# Fitting a helical minibinder to an Mrr-like domain

A protein surface that mixes exposed hydrophobic groups with charged side chains poses a double problem: a binder has to cover the oily parts while leaving each charge with either water or a suitable partner. The site studied here was such a surface, on a restriction system Mrr-like N-terminal domain-containing protein from unclassified Bacillota.

Target sequence: MPIPKYQEMMLPLLRYLSDGEKHTTKELYCYLSIFFNLTEEEVKQKMLNRNHGIFYDRLGWAKLYLQKAKLIESVARSTLKITSRGKEVLEDINLSELSPSFLVQFPEFELFLRKATR

Starting minibinder, 67 residues: QNYFTKEEVAERLRYAYEEDYDELYELADEVKEYGSEELQEIVDIFKYLYHQGNKEKIEKYLEELEQ

Predicted complex (target, then binder):
Amino acid sequence: MPIPKYQEMMLPLLRYLSDGEKHTTKELYCYLSIFFNLTEEEVKQKMLNRNHGIFYDRLGWAKLYLQKAKLIESVARSTLKITSRGKEVLEDINLSELSPSFLVQFPEFELFLRKATR
Amino acid sequence: QNYFTKEEVAERLRYAYEEDYDELYELADEVKEYGSEELQEIVDIFKYLYHQGNKEKIEKYLEELEQ
Repeated sequence: MPIPKYQEMMLPLLRYLSDGEKHTTKELYCYLSIFFNLTEEEVKQKMLNRNHGIFYDRLGWAKLYLQKAKLIESVARSTLKITSRGKEVLEDINLSELSPSFLVQFPEFELFLRKATR
Repeated sequence: QNYFTKEEVAERLRYAYEEDYDELYELADEVKEYGSEELQEIVDIFKYLYHQGNKEKIEKYLEELEQ
């Protein structure tokens, strides 16, 4: 299976956190690798000229975007929890994938993008 | 409380960009735990620019931080 894009990871990540409990980044890594049926080789596949894996790096982008949109929050080092806004997003039964275009409706995400693109 | 200067963060971001991308992960974790919200934002903006792949904007951003 091809390693998922970060957009494909955001909604499953958010759903995993839907129990409202604290979860570590390591737990998310493990969960998503199983969710996407990644082989050991795919999980270990590294970026060109780097020590970090492609899957791990893309998880980092998914996490960043969800955090900036305030759908999840960091509650300790490498530990995440869903927010009330994140739970509200999950109530939309027609939602199949999250994207930056969906996230810009949230003022915190839009502001972050504006600051980053000045 | 805040164990980092902006100059130190800028230097480590430059190092991560030019030498060892893995340093970005270490810096981000450290700044999240021991850095100010301002320094967290600096690292997050770098991550965003890096993800977009725009080398000119990344370099301009690093130069601004290094001023």

All structures and the effects of all swaps were computed predictions, with nothing measured. Each design was made from, and compared with, the best one so far, called the incumbent.

In the starting model, binder helix 2 ran past target H52, Y56 and D57 and reached a loop bearing target R77. Binder helix 3 covered a hydrophobic patch formed by target W61, L64, Y65, F112, L113 and A116, bordered by K68 and K115.

## The hydrophobic patch and its lysine border

The first design combined K47E and Y48V in binder helix 3, and its predicted affinity was far lower. Binder K47 had rested against target W61, and binder Y48 against target Y65, F112, L113 and A116. The variant could not be placed reliably. Valine may have been too small to cover that patch, but the charge reversal beside it could not be judged separately.

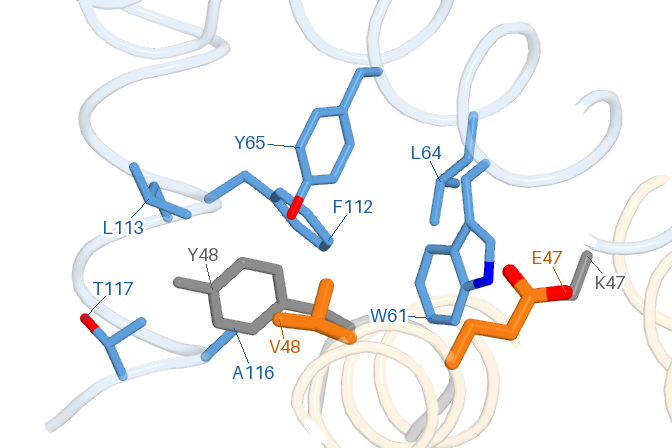
Y48V and K47E near target W61, Y65, F112 and A116, with old side chains gray, new ones orange and target residues blue. These views use one predicted model apiece and draw its polar contacts as dashes; only those that persist from model to model count as bonds in the text.

Pairing Y21K in helix 2 with E41R in helix 3 gave a much poorer predicted binder, with no dependable docking arrangement. Binder Y21 had touched target M47 and R50 and hydrogen-bonded to D57, while binder E41 had formed salt bridges with target K68 and K115. Both swaps put positive charge near positive target groups, so repulsion was plausible at either site.

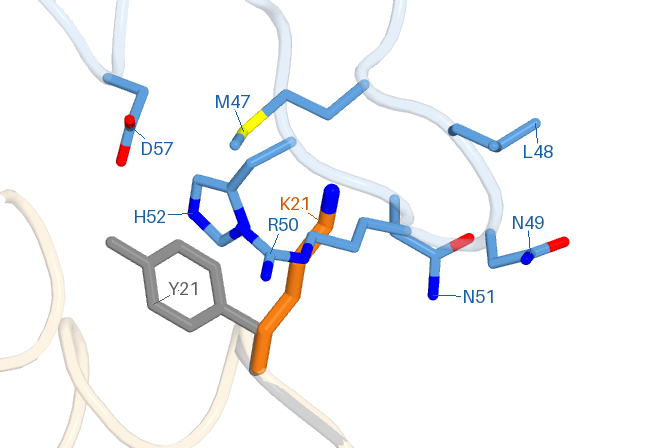
Y21K laid onto the earlier design's pose, near target M47, R50, H52 and D57.

E41D alone was expected to hurt. Aspartate kept the negative charge but was one methylene shorter, and perhaps reached target K68 and K115 less easily. The modelled complex was too uncertain to confirm this, and the starting design remained the incumbent.

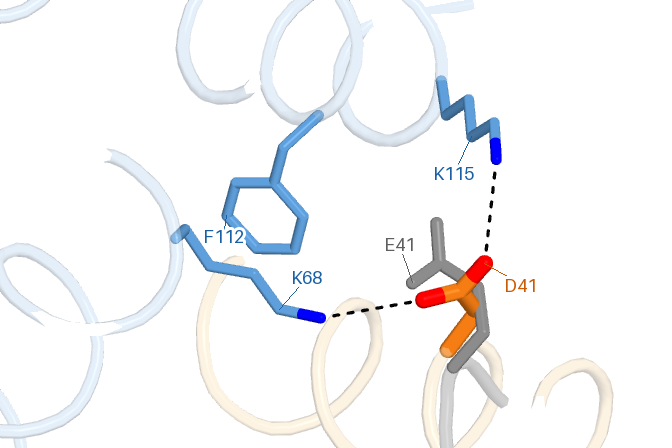
E41D beside target K68, F112 and K115.

## The target's arginine-bearing loops

The next design joined E30D in helix 2 with K47E, and predicted affinity was far higher. Binder E30 had lacked a steady partner, whereas D30 formed a salt bridge with target R77. That arginine also gained a salt bridge from binder E26 and packing from binder D29. Binder residue 47 moved from target W61 to L64, and binder Y21 traded target R50 and D57 for H52.

An acidic cluster around target R77 offered a likely explanation, although neither swap was tested alone. The presence of K47E here also pointed to Y48V as the likelier problem in the first design. E30D and K47E were both carried forward.

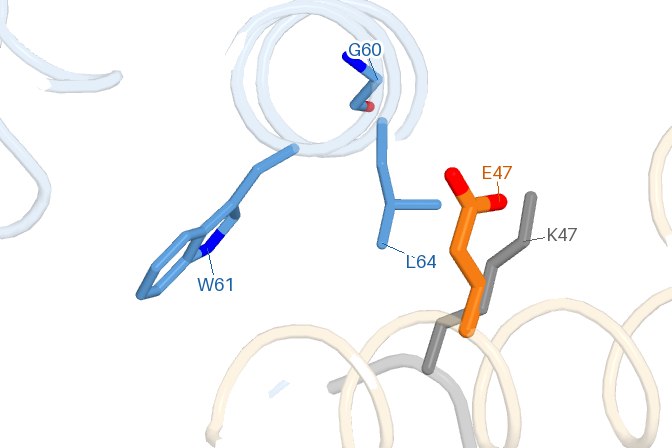
K47E beside target G60, W61 and L64.

Together, E33K in helix 2 and Q52L in helix 3 were computed to be strongly unfavorable. Binder E33 had made a salt bridge with target R77, and lysine found no lasting contact in its place. Binder Q52 had packed against target W61, which leucine only grazed. Either loss could have mattered.

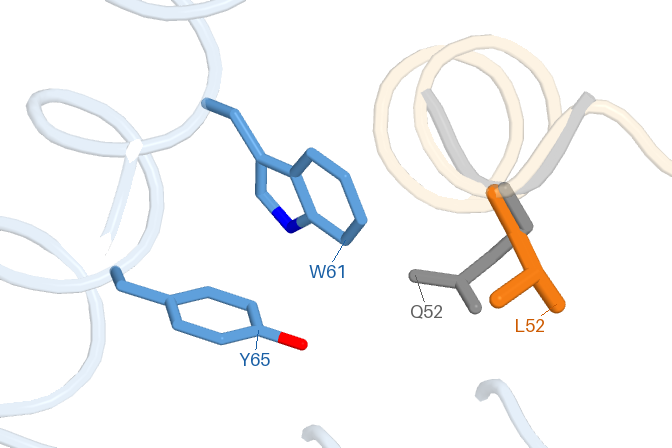
Q52L near target W61 and Y65.

K55E, in binder helix 4, left predicted affinity about the same. The lysine had had no regular partner, and glutamate formed a salt bridge with target R50. An exposed ion pair often barely repays the cost of shedding water, which may have applied here. The swap was not kept.

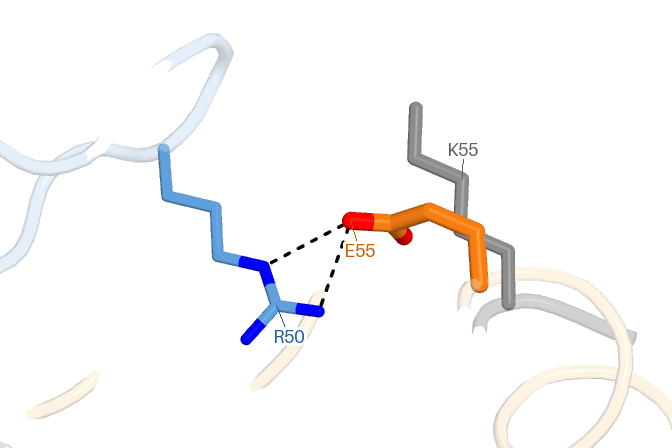
K55E and target R50.

A design with K32N in helix 2 and Y50D in helix 3 was computed to be roughly neutral. Binder residue 32 largely withdrew from target S74. Binder Y50 had lain against target M47, R50 and H52; aspartate instead paired with target R50 but sat near the negative charge of target D57. Attraction and repulsion may have offset each other, and the incumbent stayed.

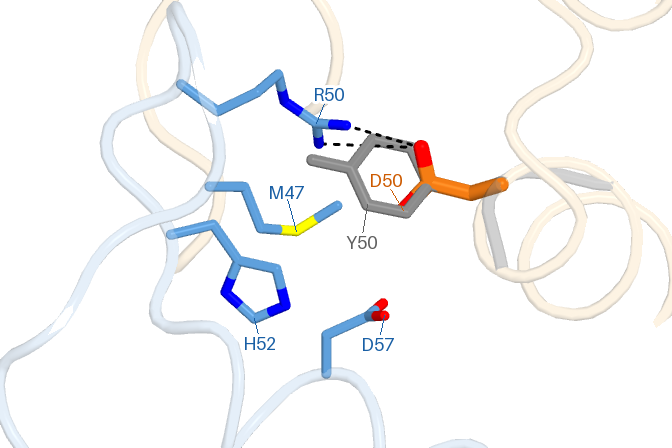
Y50D among target M47, R50, H52 and D57.

Combining Y17F in helix 1 with Y21R was expected to hurt greatly. Binder Y17 had packed against target R50, a contact that phenylalanine did not hold. Binder R21 stayed against target H52 and added a salt bridge to D57, but packing elsewhere on target M47, S74 and K115 disappeared. Those scattered losses may have outweighed the new ion pair, with neither swap singled out.

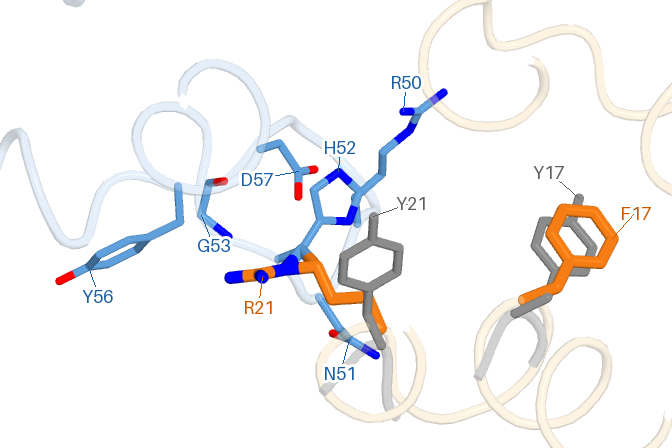
Y21R and Y17F near target R50, H52, Y56 and D57.

With D30N, predicted affinity was much lower. Asparagine, similar to aspartate in shape but uncharged, replaced the salt bridge to target R77 with a hydrogen bond. Other contacts shifted too, but this close comparison suggested that the charge itself mattered.

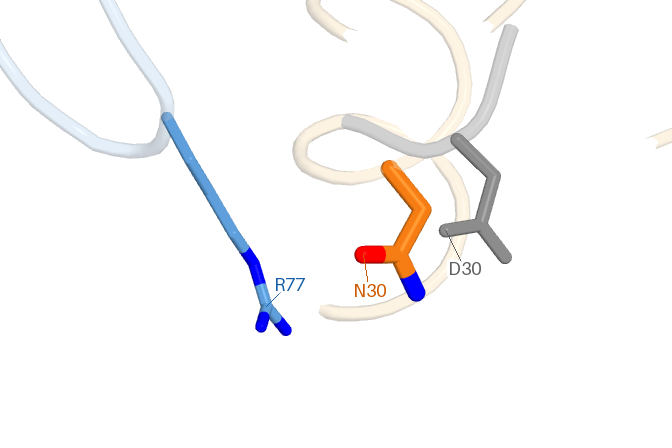
D30N and target R77.

## The strand beside target R77

K32F made a better predicted binder. Binder K32 had touched only target S74, whereas phenylalanine lay along S74, V75 and A76, and binder D29 gained packing against target S78. A broad, rigid ring probably covered this strand better than flexible lysine or the small asparagine tried earlier. This design became the incumbent, adding K32F to E30D and K47E.

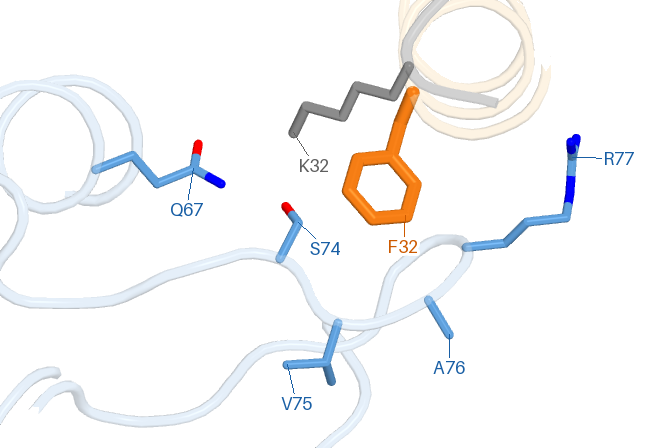
K32F beside target S74, V75, A76 and R77.

## Along binder helices 2 and 3

I45Y, in helix 3, was computed to be highly unfavorable. Binder I45 had sat against target A116, and with tyrosine no trustworthy placement emerged. The bulkier side chain may not have fitted so close to the target helix.

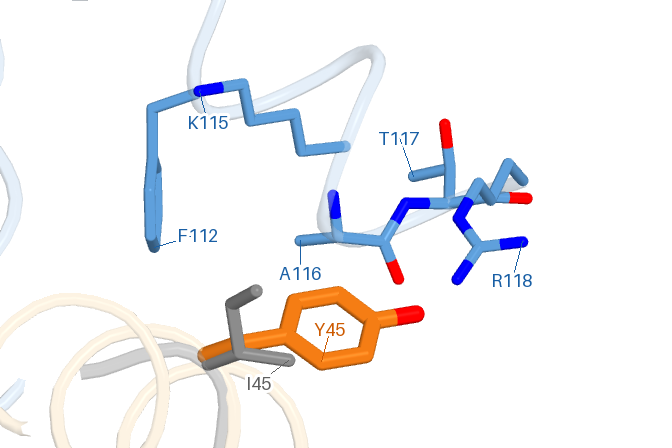
I45Y laid onto the earlier design's pose, near target F112, K115 and A116.

The D30L design was a far poorer predicted binder. Leucine scarcely reached target R77, and a new salt bridge from binder E64 to target R118 evidently did not compensate. Taken with asparagine and the original glutamate, this suggested that binder position 30 needed a negative charge, and perhaps the geometry of the shorter acid.

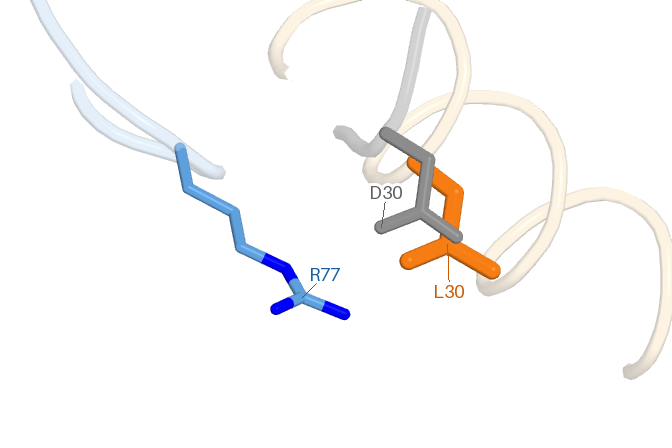
D30L and target R77.

Predicted affinity fell sharply with H51V in helix 3. In the incumbent, binder H51 had packed against target D57, G60 and W61, hydrogen-bonding to the D57 side chain and the backbone of D57 and W61. A valine side chain could offer no such bonds, which may explain why the variant had no well-defined position on the target.

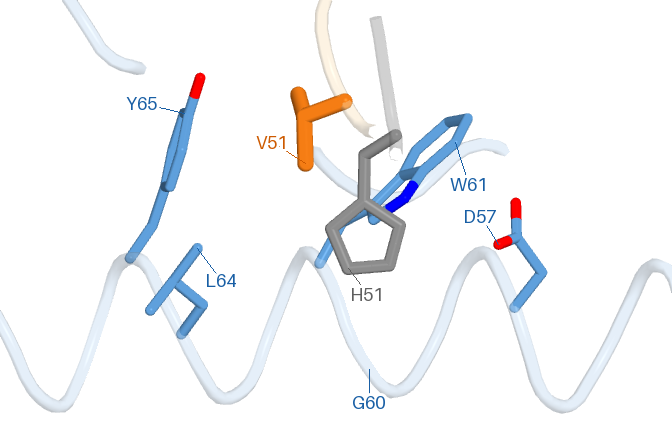
H51V near target D57, G60 and W61.

Making Y48R and Y50R together was expected to hurt severely, and the modelled complex was too uncertain to read. Binder Y48 had covered target Y65, F112, L113, A116 and T117, while binder Y50 had rested on target M47 and R50 and hydrogen-bonded to R50 and H52. One arginine would have brought a charge into the hydrophobic patch, and the other would have approached the like charge of target R50. Either could have been responsible.

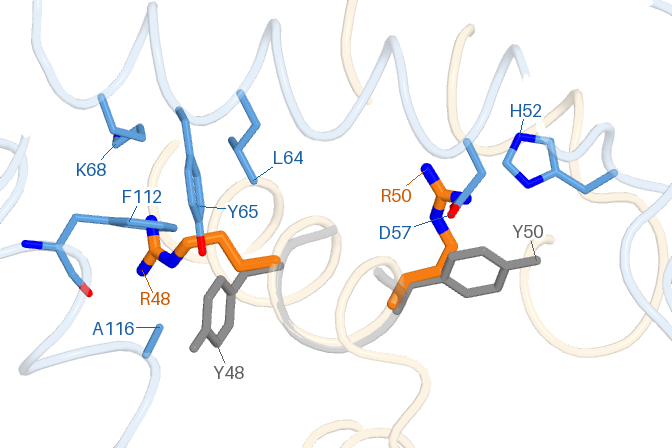
Y48R and Y50R laid onto the earlier design's pose, near target H52, D57, Y65, K68 and F112.

D29E, in helix 2, was computed to be unfavorable. Glutamate retained the aspartate's packing on target R77 and S78 and its hydrogen bonds to S78, and added a backbone hydrogen bond with R77. These local contacts did not explain the result. The longer side chain may have nudged the binder, since its helix 3 lost packing against target M47 and G60.

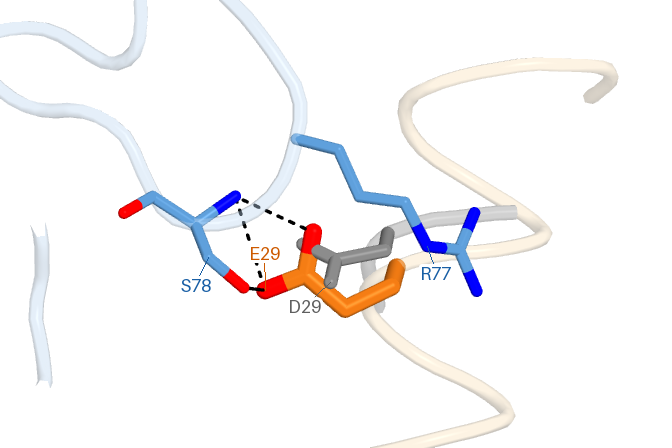
D29E beside target R77 and S78.

The design carrying Y48F and Y50G was about as good a predicted binder as the incumbent, and did not replace it. Phenylalanine covered the same target patch as binder Y48 had, while glycine hardly met target R50, and binder Y25 gained packing against target H52. The simplest reading was that position 48 could spare its hydroxyl and that the side chain at binder position 50 contributed little, although opposing effects could have cancelled.

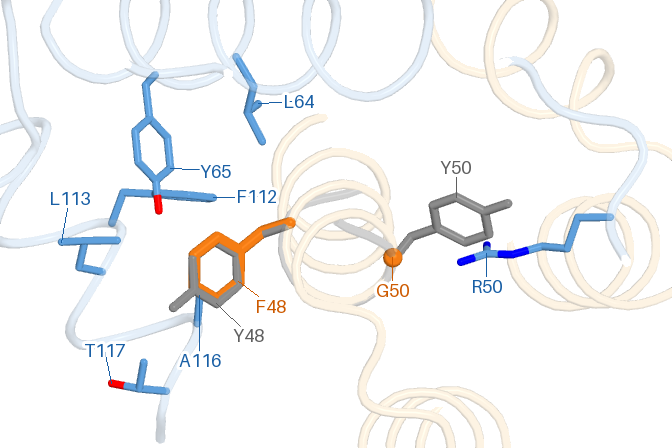
Y48F and Y50G near target R50, Y65, F112, L113 and A116.

## The interface as a whole

The best design overall carried E30D, K32F and K47E. Its predicted affinity was far higher than that of the starting design, and its interface was modelled with confidence.

Final sequence: QNYFTKEEVAERLRYAYEEDYDELYELADDVFEYGSEELQEIVDIFEYLYHQGNKEKIEKYLEELEQ

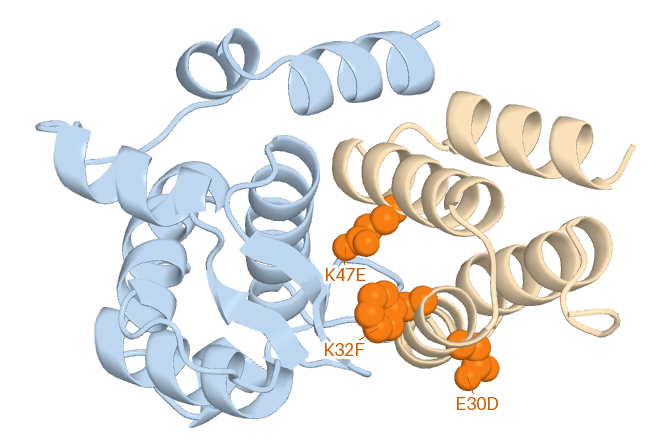
The whole final complex, with the target pale blue, the binder pale orange and the side chains changed by E30D, K32F and K47E as orange spheres.

On binder helix 2, the predictions favored acids around target R77. The evidence was clearest for binder D30, where both uncharged replacements were strongly unfavorable, while binder E26 and E33 supplied further modelled salt bridges. Aspartate was preferred to glutamate at position 29, and phenylalanine to lysine at position 32, against the target strand from S74 to A76.

On binder helix 3, they favored glutamate over aspartate at 41 beside the target lysines, isoleucine over tyrosine at 45, and a hydrogen-bonding histidine at 51. Paired swaps suggested an aromatic ring at 48 for the hydrophobic patch and showed that glutamate was at least acceptable at 47. Binder positions 50 and 55 were more forgiving, and new salt bridges from them to target R50 brought no computed gain.

The changes to avoid, by these predictions, were removing the charge at binder position 30, adding a bulky ring at 45, and giving up the rings at 48 or 51. Positive charge at 21, 33 or 41 also looked risky, though each was tried only alongside another swap.